The target was a type II toxin-antitoxin system VapC family toxin from a Verrucomicrobiae bacterium.

Target sequence: MEGTFRRRIDEGNPVGDMTLIDTNILIDIWTQDPNWYQWSSGEFGNCLAAGEVAINPVIAAELSLGFSSETDFQSALALANLIRLDLPFGASFRAGEAYKIYRKRGGRKTSTLPDFFIGAHAELSGIPILTRNPSGFQTYFPRVALISPKLVPAPETTRP

Starting nanobody (both chains numbered sequentially): QVQLQESGGGLVQAGGSLRLSCTYSGQSFYGVELGWFRQAPGKERETVATIFGVNDPTQYADAVKGRFTISRDNAKDTVYLEMNSLKPEDTAVYYCASLVLKSSSMTKINWGQGTQVTVSS

The predicted pose of the binder on its target:
């Protein structure tokens, strides 16, 4: 299987290509998620090799839940070679619009607002998102480019 | 469990070179976030260089760019720091670090014991 996309640098993202990552990518790597570790580490490594990988304060807050001290958290961010972007104030209205649409569609989850800030940030800044969960971003931010699993089947159990 | 062991430190004249090694054991070396940190007396520990175990992307502190090179050897589960054009300001204890990819509840940084690098003028 041709598992990974290629040629991002050559096809129109020539210099300083930056990718905003969804929180779950790093969680997959840091916890060695049995279903997603290989995919998430592979694509993260590809993005780092192609350019810069960024987080914002919303993503950082979600990542921090796995750490007992800020010192360890800051060291982990340094080890992961992450660019730290501010969340631009200009993303606020678009995130609110996405949330209004979500609620009109019957959405009840309290955790969807972080993704709306992430999607709005990426849209405003013209940068792609690396995510293994594309459906919400596709629904509310259809013009944001996504680096996501292609036709990924349900994970299979390991066999001897 | 993950263990890190540094070696290669020592005393060197300014302008000289050293190669630090850090062996990694206990878990898979694939996809591991690894780096070198340093701490001079009376100062906070600071990042020197990092490498990721997929496609080997690297990052360097501004103070060491062009002089230091981080690399890894998958056959030996080892990460290296090649230090050239050393300055007295590089004098510090150098630590290898990785994320400990264990346990369901907390992520920890695994630190080596450190190796002393002393650069005389």
């Amino acid at each position: 299987m041709e598992g990974t996309f290629r040629r991002r640098i050559d096809e129109g993202n020539p210099v300083g290509d930056m990718t905003l990552i969804d929180t779950n990518i790093l969680i997959d790597i840091w916890t060695q998620d049995p279903n997603w570790y290989q995919w998430s580490s592979g694509e993260f490594g590809n993005c780092l090799a192609a350019g810069e990988v960024a987080i914002n304060p919303v993503i950082a807050a979600e990542l921090s839940l796995g750490f007992s001290s800020e010192t360890d958290f800051q060291s982990a961010l340094a080890l992961a070679n992450l660019i730290r972007l501010d969340l631009p104030f200009g993303a606020s209205f678009r995130a609110g619009e996405a949330y209004k649409i979500y609620r009109k569609r019957g959405g009840r989850k309290t955790s969807t607002l972080p993704d709306f800030f992430i999607g709005a940030h990426a849209e405003l800044s013209g940068i792609p998102i690396l995510t293994r969960n594309p459906s919400g971003f596709q629904t509310y931010f259809p013009r944001v480019a996504l680096i996501s699993p292609k036709l990924v089947p349900a994970p299979e159990t390991t066999r001897p | 469990q993950v263990q890190l062991q540094e070696s290669g430190g020592g005393l060197v004249q300014a302008g000289g070179s050293l190669r630090l090694s850090c062996t990694y054991s206990g878990q898979s070396f694939y996809g591991v976030e690894l780096g070198w940190f340093r701490q001079a007396p009376g100062k906070e520990r600071e990042t020197v260089a990092t490498i990721f175990g997929v496609n080997d992307p690297t990052q360097y502190a501004d103070a060491v760019k062009g002089r230091f090179t981080i690399s890894r050897d998958n056959a030996k589960d080892t990460v290296y720091l090649e230090m050239n054009s050393l300055k007295p300001e590089d004098t510090a204890v150098y630590y290898c670090a990785s994320l400990v990819l264990k346990s369901s509840s907390m992520t920890k940084i695994n630190w080596g014991q450190g190796t002393q690098v002393t650069v005389s003028s």

All structures and binding outcomes described here were predicted computationally rather than measured.

In the first step, with I109→Q in CDR3, the binder was predicted to bind about as well as before. The isoleucine had rested against target S75, A76 and L79, whereas the polar glutamine found no lasting partner. Binder Y30 meanwhile gained contact with target S41 and hydrogen bonds to the backbone of target Q38 and G42, which may have offset the loss. The starting sequence remained the working design.

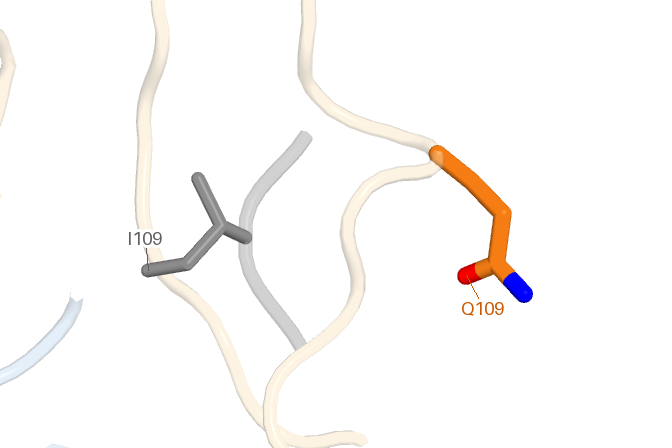
I109→Q, with the old binder laid onto the new pose, the old side chain gray and the new one orange; target residues, blue in close-ups, are too distant to appear. Only one of the repeated predictions is pictured each time, with dashes for its possible hydrogen bonds; a bond that most other predictions lack is treated as absent in the text.

Predicted affinity for the V100→K variant went down. This CDR3 valine had only grazed target W30, and the lysine merely brushed target W30 and Q32. A charge with no partner near the interface may have been costly, although such faint contacts could not establish the cause. The valine was kept.

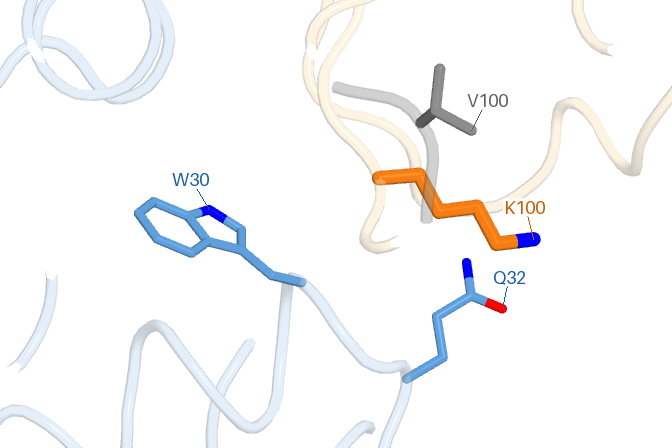
V100→K beside target W30 and Q32.

The modelled grip of the T50→N variant loosened greatly. In CDR2, the threonine had lightly touched target A78, L79 and N81, while the asparagine lay against target L79 and hydrogen-bonded to the backbone of target A78. Binder F52, however, left target I29, S41 and G45 for L79 and A80. The new bond thus appeared to come at the price of a rearranged CDR2, and the substitution was dropped.

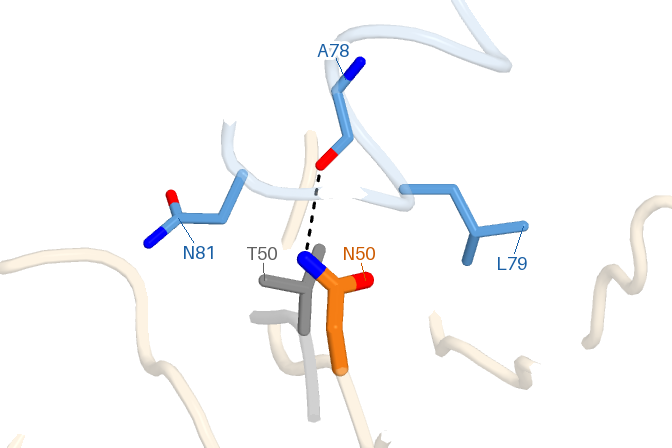
T50→N with target A78, L79 and N81.

With F52→Y/T107→F, the binder was expected to bind more avidly. In CDR2, the tyrosine kept the phenylalanine's contacts with target I29, S41, F44, G45 and L48 and added a hydrogen bond to the S41 backbone. In CDR3, T107 had touched target F67 and formed a backbone-to-backbone hydrogen bond with target G66. F107 preserved both while spreading over target I27, W30, T31 and G66, a largely nonpolar surface suited to an aromatic ring. Binder M106 also reached target S68, and binder L101 left target W30. This step alone could not apportion the gain, and both substitutions entered the working design.

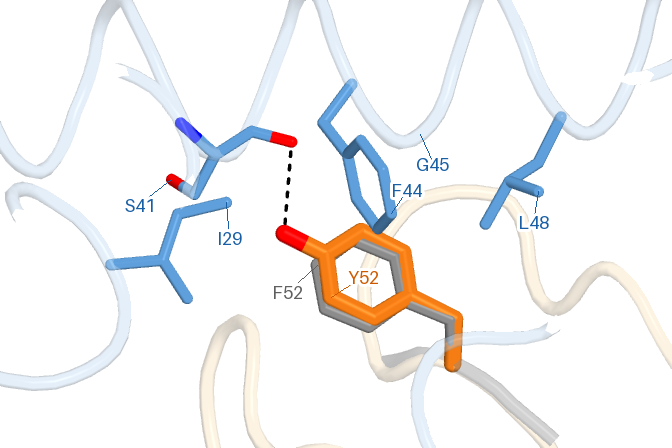
F52→Y with target I29, S41, F44, G45 and L48.

Computed affinity for the S105→I variant stayed about the same. Serine and isoleucine alike only skimmed target G66, so the added hydrophobic bulk in CDR3 apparently had little to bury against. The working design was unchanged.

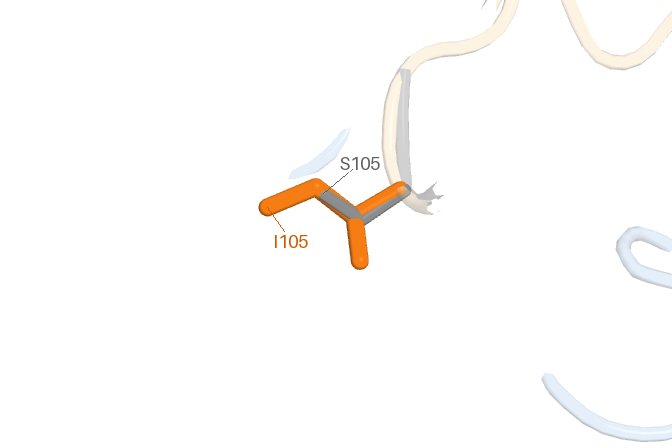
S105→I, with no target residue near enough to be drawn.

The predicted grip of the Y52→I variant neither tightened nor loosened appreciably. Isoleucine still met target F44 and L48 and reached A80, but gave up target I29, S41 and G45, including the hydrogen bond. Binder N55 lost its bond to target N46 and binder P57 left target L48, while binder V54 gained target Y37. CDR2 seemed able to settle differently at little cost, and the tyrosine stayed.

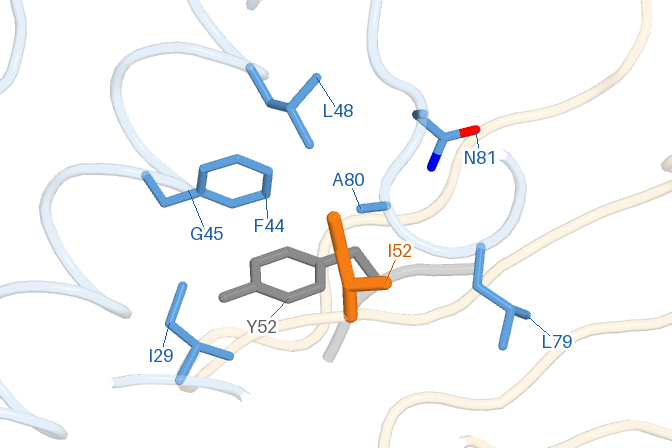
Y52→I with target I29, F44, G45, L48, L79, A80 and N81.

With G35→E/F107→Y, the binder was predicted to bind far less avidly. It could not be placed reliably on the target, so the new contacts were unknown. G35, in CDR1, had been in marginal contact with target L79, where a larger, charged residue might fit poorly. The tyrosine added a hydroxyl to the ring that had covered target I27, W30 and F67. Either could have contributed, and neither was retained.

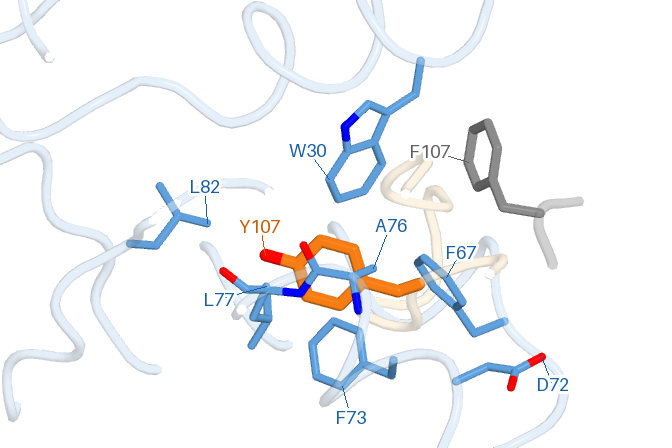
F107→Y, with the variant laid onto the earlier design's pose, near target W30, F67, D72, F73, A76, L77 and L82.

Predicted affinity for the I109→M variant went up. In the working design, the isoleucine had contacted target D72, S75 and A76. Methionine kept these, extended to target L79 and hydrogen-bonded through its backbone to target D72, while binder framework residue W111 came against target S75. Since glutamine had earlier shed the contacts here without penalty, the gain probably reflected a particularly good fit of the long, flexible, nonpolar chain along this helix. M109 joined the working design.

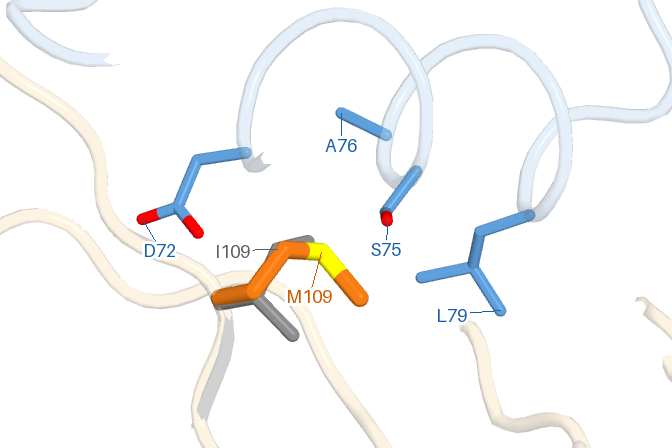
I109→M with target D72, S75, A76 and L79.

The modelled grip of the Y52→N variant was essentially unchanged. The small amide lost the tyrosine's hydrogen bond to target S41 and its close contact with target F44, G45 and L48, making only glancing contact with target L48, L79, A80 and N81. New hydrogen bonds from binder Y30 to target Q32 and Q38 may have compensated. The substitution was not adopted.

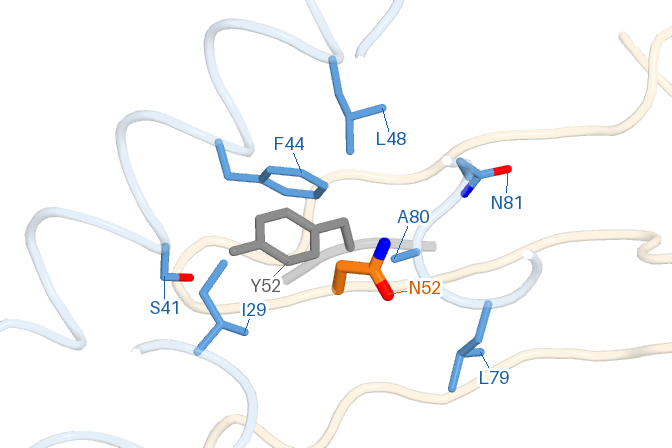
Y52→N with target I29, S41, F44, L48, L79, A80 and N81.

With the reversion Y52→F, the binder was expected to bind much as before. The ring still covered target S41, F44, G45 and L48 and also reached I29, but could not bond to the S41 backbone. The hydroxyl therefore seemed dispensable, pointing to T107→F as the likelier source of the earlier paired gain. Y52 remained in the working design.

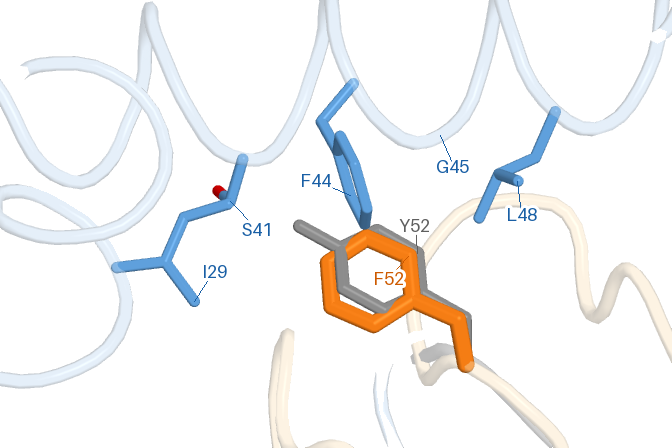
Y52→F with target I29, S41, F44, G45 and L48.

Computed affinity for the F107→S variant fell sharply. Serine retained the backbone bond to target G66 and contact with target F67, but no longer reached target I27, W30 or T31. Binder M109 also lost its bond to target D72. A new backbone bond between binder L101 and target W30 evidently did not make up for the missing ring, and F107 was kept.

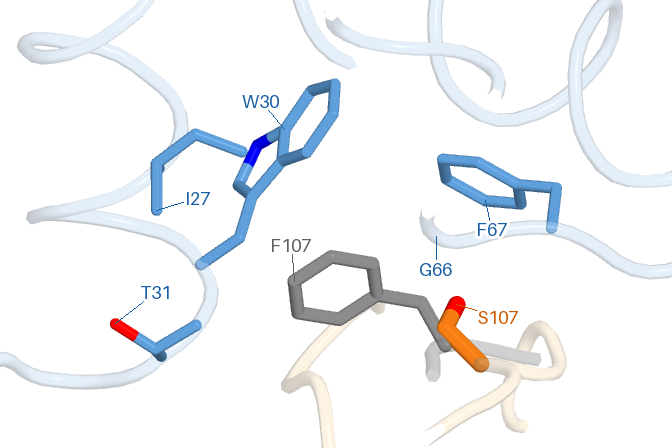
F107→S with target I27, W30, T31, G66 and F67.

The predicted grip of the F107→N variant loosened. Asparagine likewise held on to target G66 and F67 while forfeiting target I27, W30 and T31, and the bond from binder M109 to target D72 again disappeared. Binder L101 regained target W30, perhaps softening the loss, but a polar amide seemed a poor match for this surface. The substitution was discarded.

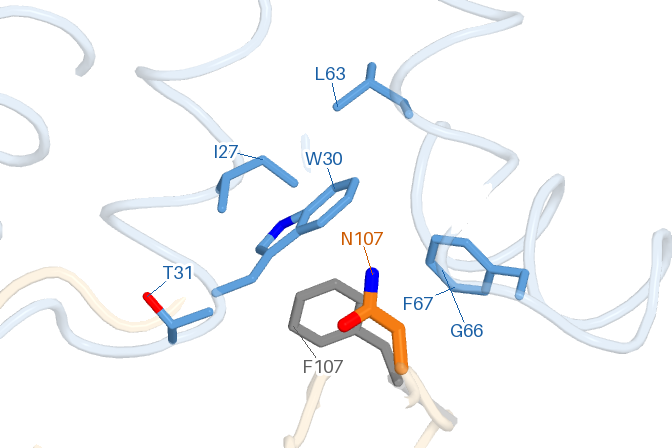
F107→N with target I27, W30, T31, L63, G66 and F67.

With F107→Y alone, the binder was predicted to bind less avidly. Tyrosine maintained the backbone bond and the contacts with target W30, T31, G66 and F67, but lost target I27. Aromatic character was thus apparently insufficient, possibly because the site accommodated a hydroxyl poorly. The decline was milder than for G35→E/F107→Y, suggesting that the glutamate had added harm, although the working design had changed in between. F107 again stayed.

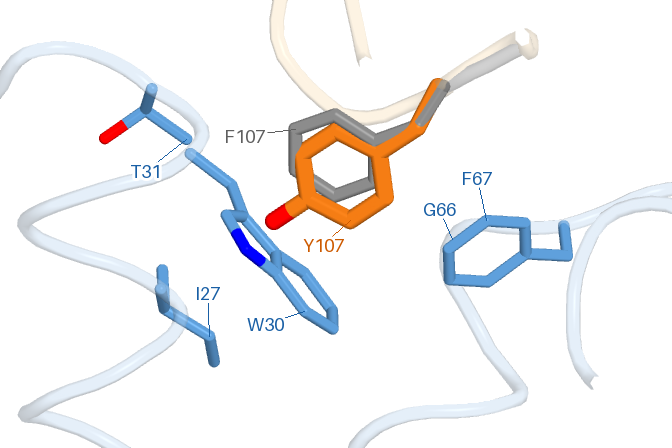
F107→Y with target I27, W30, T31, G66 and F67.

Modelled affinity for the G31→F/L99→G variant stayed about the same. In CDR1, G31 had bonded through its backbone to target Y37, whereas the phenylalanine made no persistent contact. In CDR3, L99 had lain against target W30, F67 and A76, and the glycine only grazed target L79. Other CDR3 contacts were lost too, while binder F29, F37 and V54 gained target Q32, A78 and G42, respectively. These shifts did not clearly explain the neutral result, and neither substitution was carried forward.

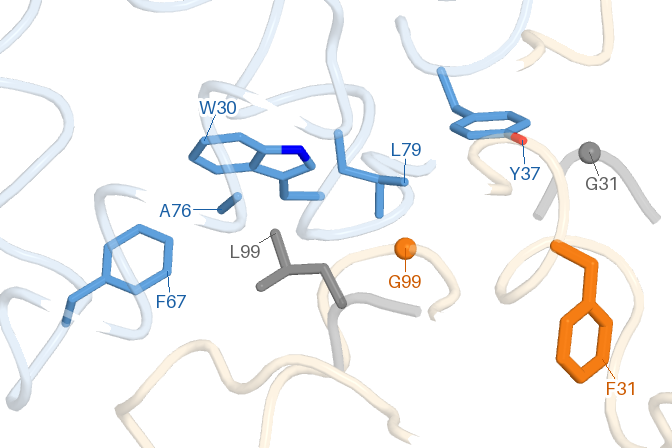
G31→F/L99→G with target W30, Y37, F67, A76 and L79.

The predicted grip of the V32→T variant tightened. Both residues made only faint contact with target Y37, so a direct effect was unlikely. Nearby, however, binder Y30 gained contact with target Q38 and S41 and a hydrogen bond to the Q38 backbone. Exchanging a methyl for a hydroxyl may have helped CDR1 seat against that helix. T32 entered the working design.

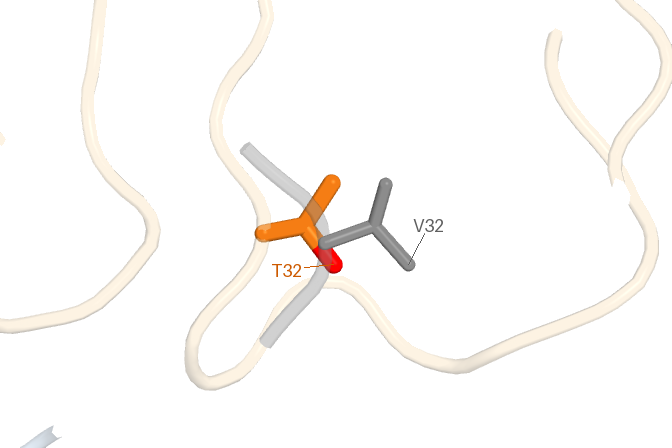
V32→T, with no target residue near enough to be drawn.

With V54→K/S105→R, the binder was expected to bind about as well as before. In CDR2, lysine kept the valine's contacts with target G42 and G45, lost target S41 and hydrogen-bonded to target N46. In CDR3, arginine reached target I27, where serine had only skimmed target G66. Binder Y30 meanwhile lost its recently gained contacts with target Q38 and S41, so gains and losses may have cancelled. The pair was not retained.

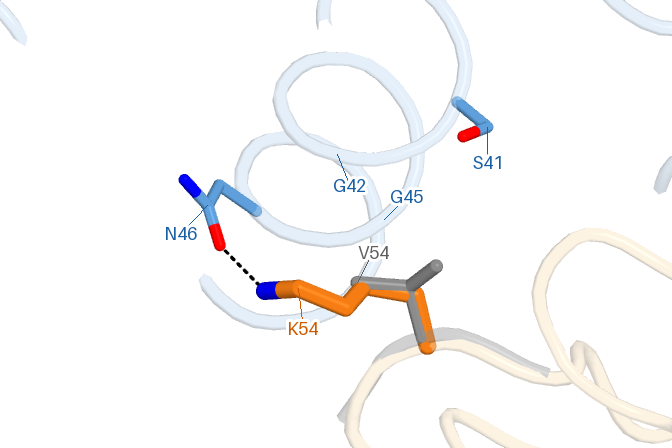
V54→K with target S41, G42, G45 and N46.

The best design overall carried V32→T/F52→Y/T107→F/I109→M. It was predicted to bind far better than the starting nanobody, and its interface was modelled with confidence.

Final sequence: QVQLQESGGGLVQAGGSLRLSCTYSGQSFYGTELGWFRQAPGKERETVATIYGVNDPTQYADAVKGRFTISRDNAKDTVYLEMNSLKPEDTAVYYCASLVLKSSSMFKMNWGQGTQVTVSS

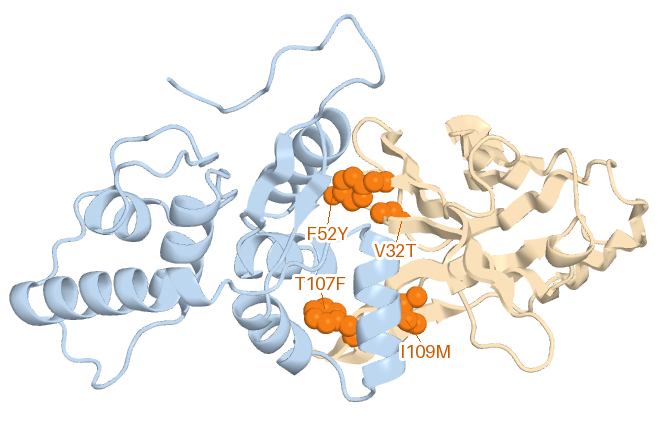
The final complex, with the target pale blue, the binder pale orange and the side chains that differ from the start shown as orange spheres.

For this target, the predictions favored an interface anchored by CDR3. Binder position 107 did best with phenylalanine, covering target I27, W30, T31 and F67 above a backbone bond to target G66, and position 109 with methionine, lying along target D72, S75, A76 and L79. In CDR1, threonine at 32 was preferred to valine, apparently because it helped binder Y30 engage the helix bearing target Y37, Q38 and S41. Binder E33 also bonded to target W30 in both the starting and final models, although it was never varied. Position 52 faced target F44 and L48 but tolerated aromatic, aliphatic and polar residues, and the substitutions tried at 105 made little difference. The predictions disfavored serine, asparagine or tyrosine at binder position 107, asparagine at 50, lysine at 100 and, less certainly, glutamate at 35.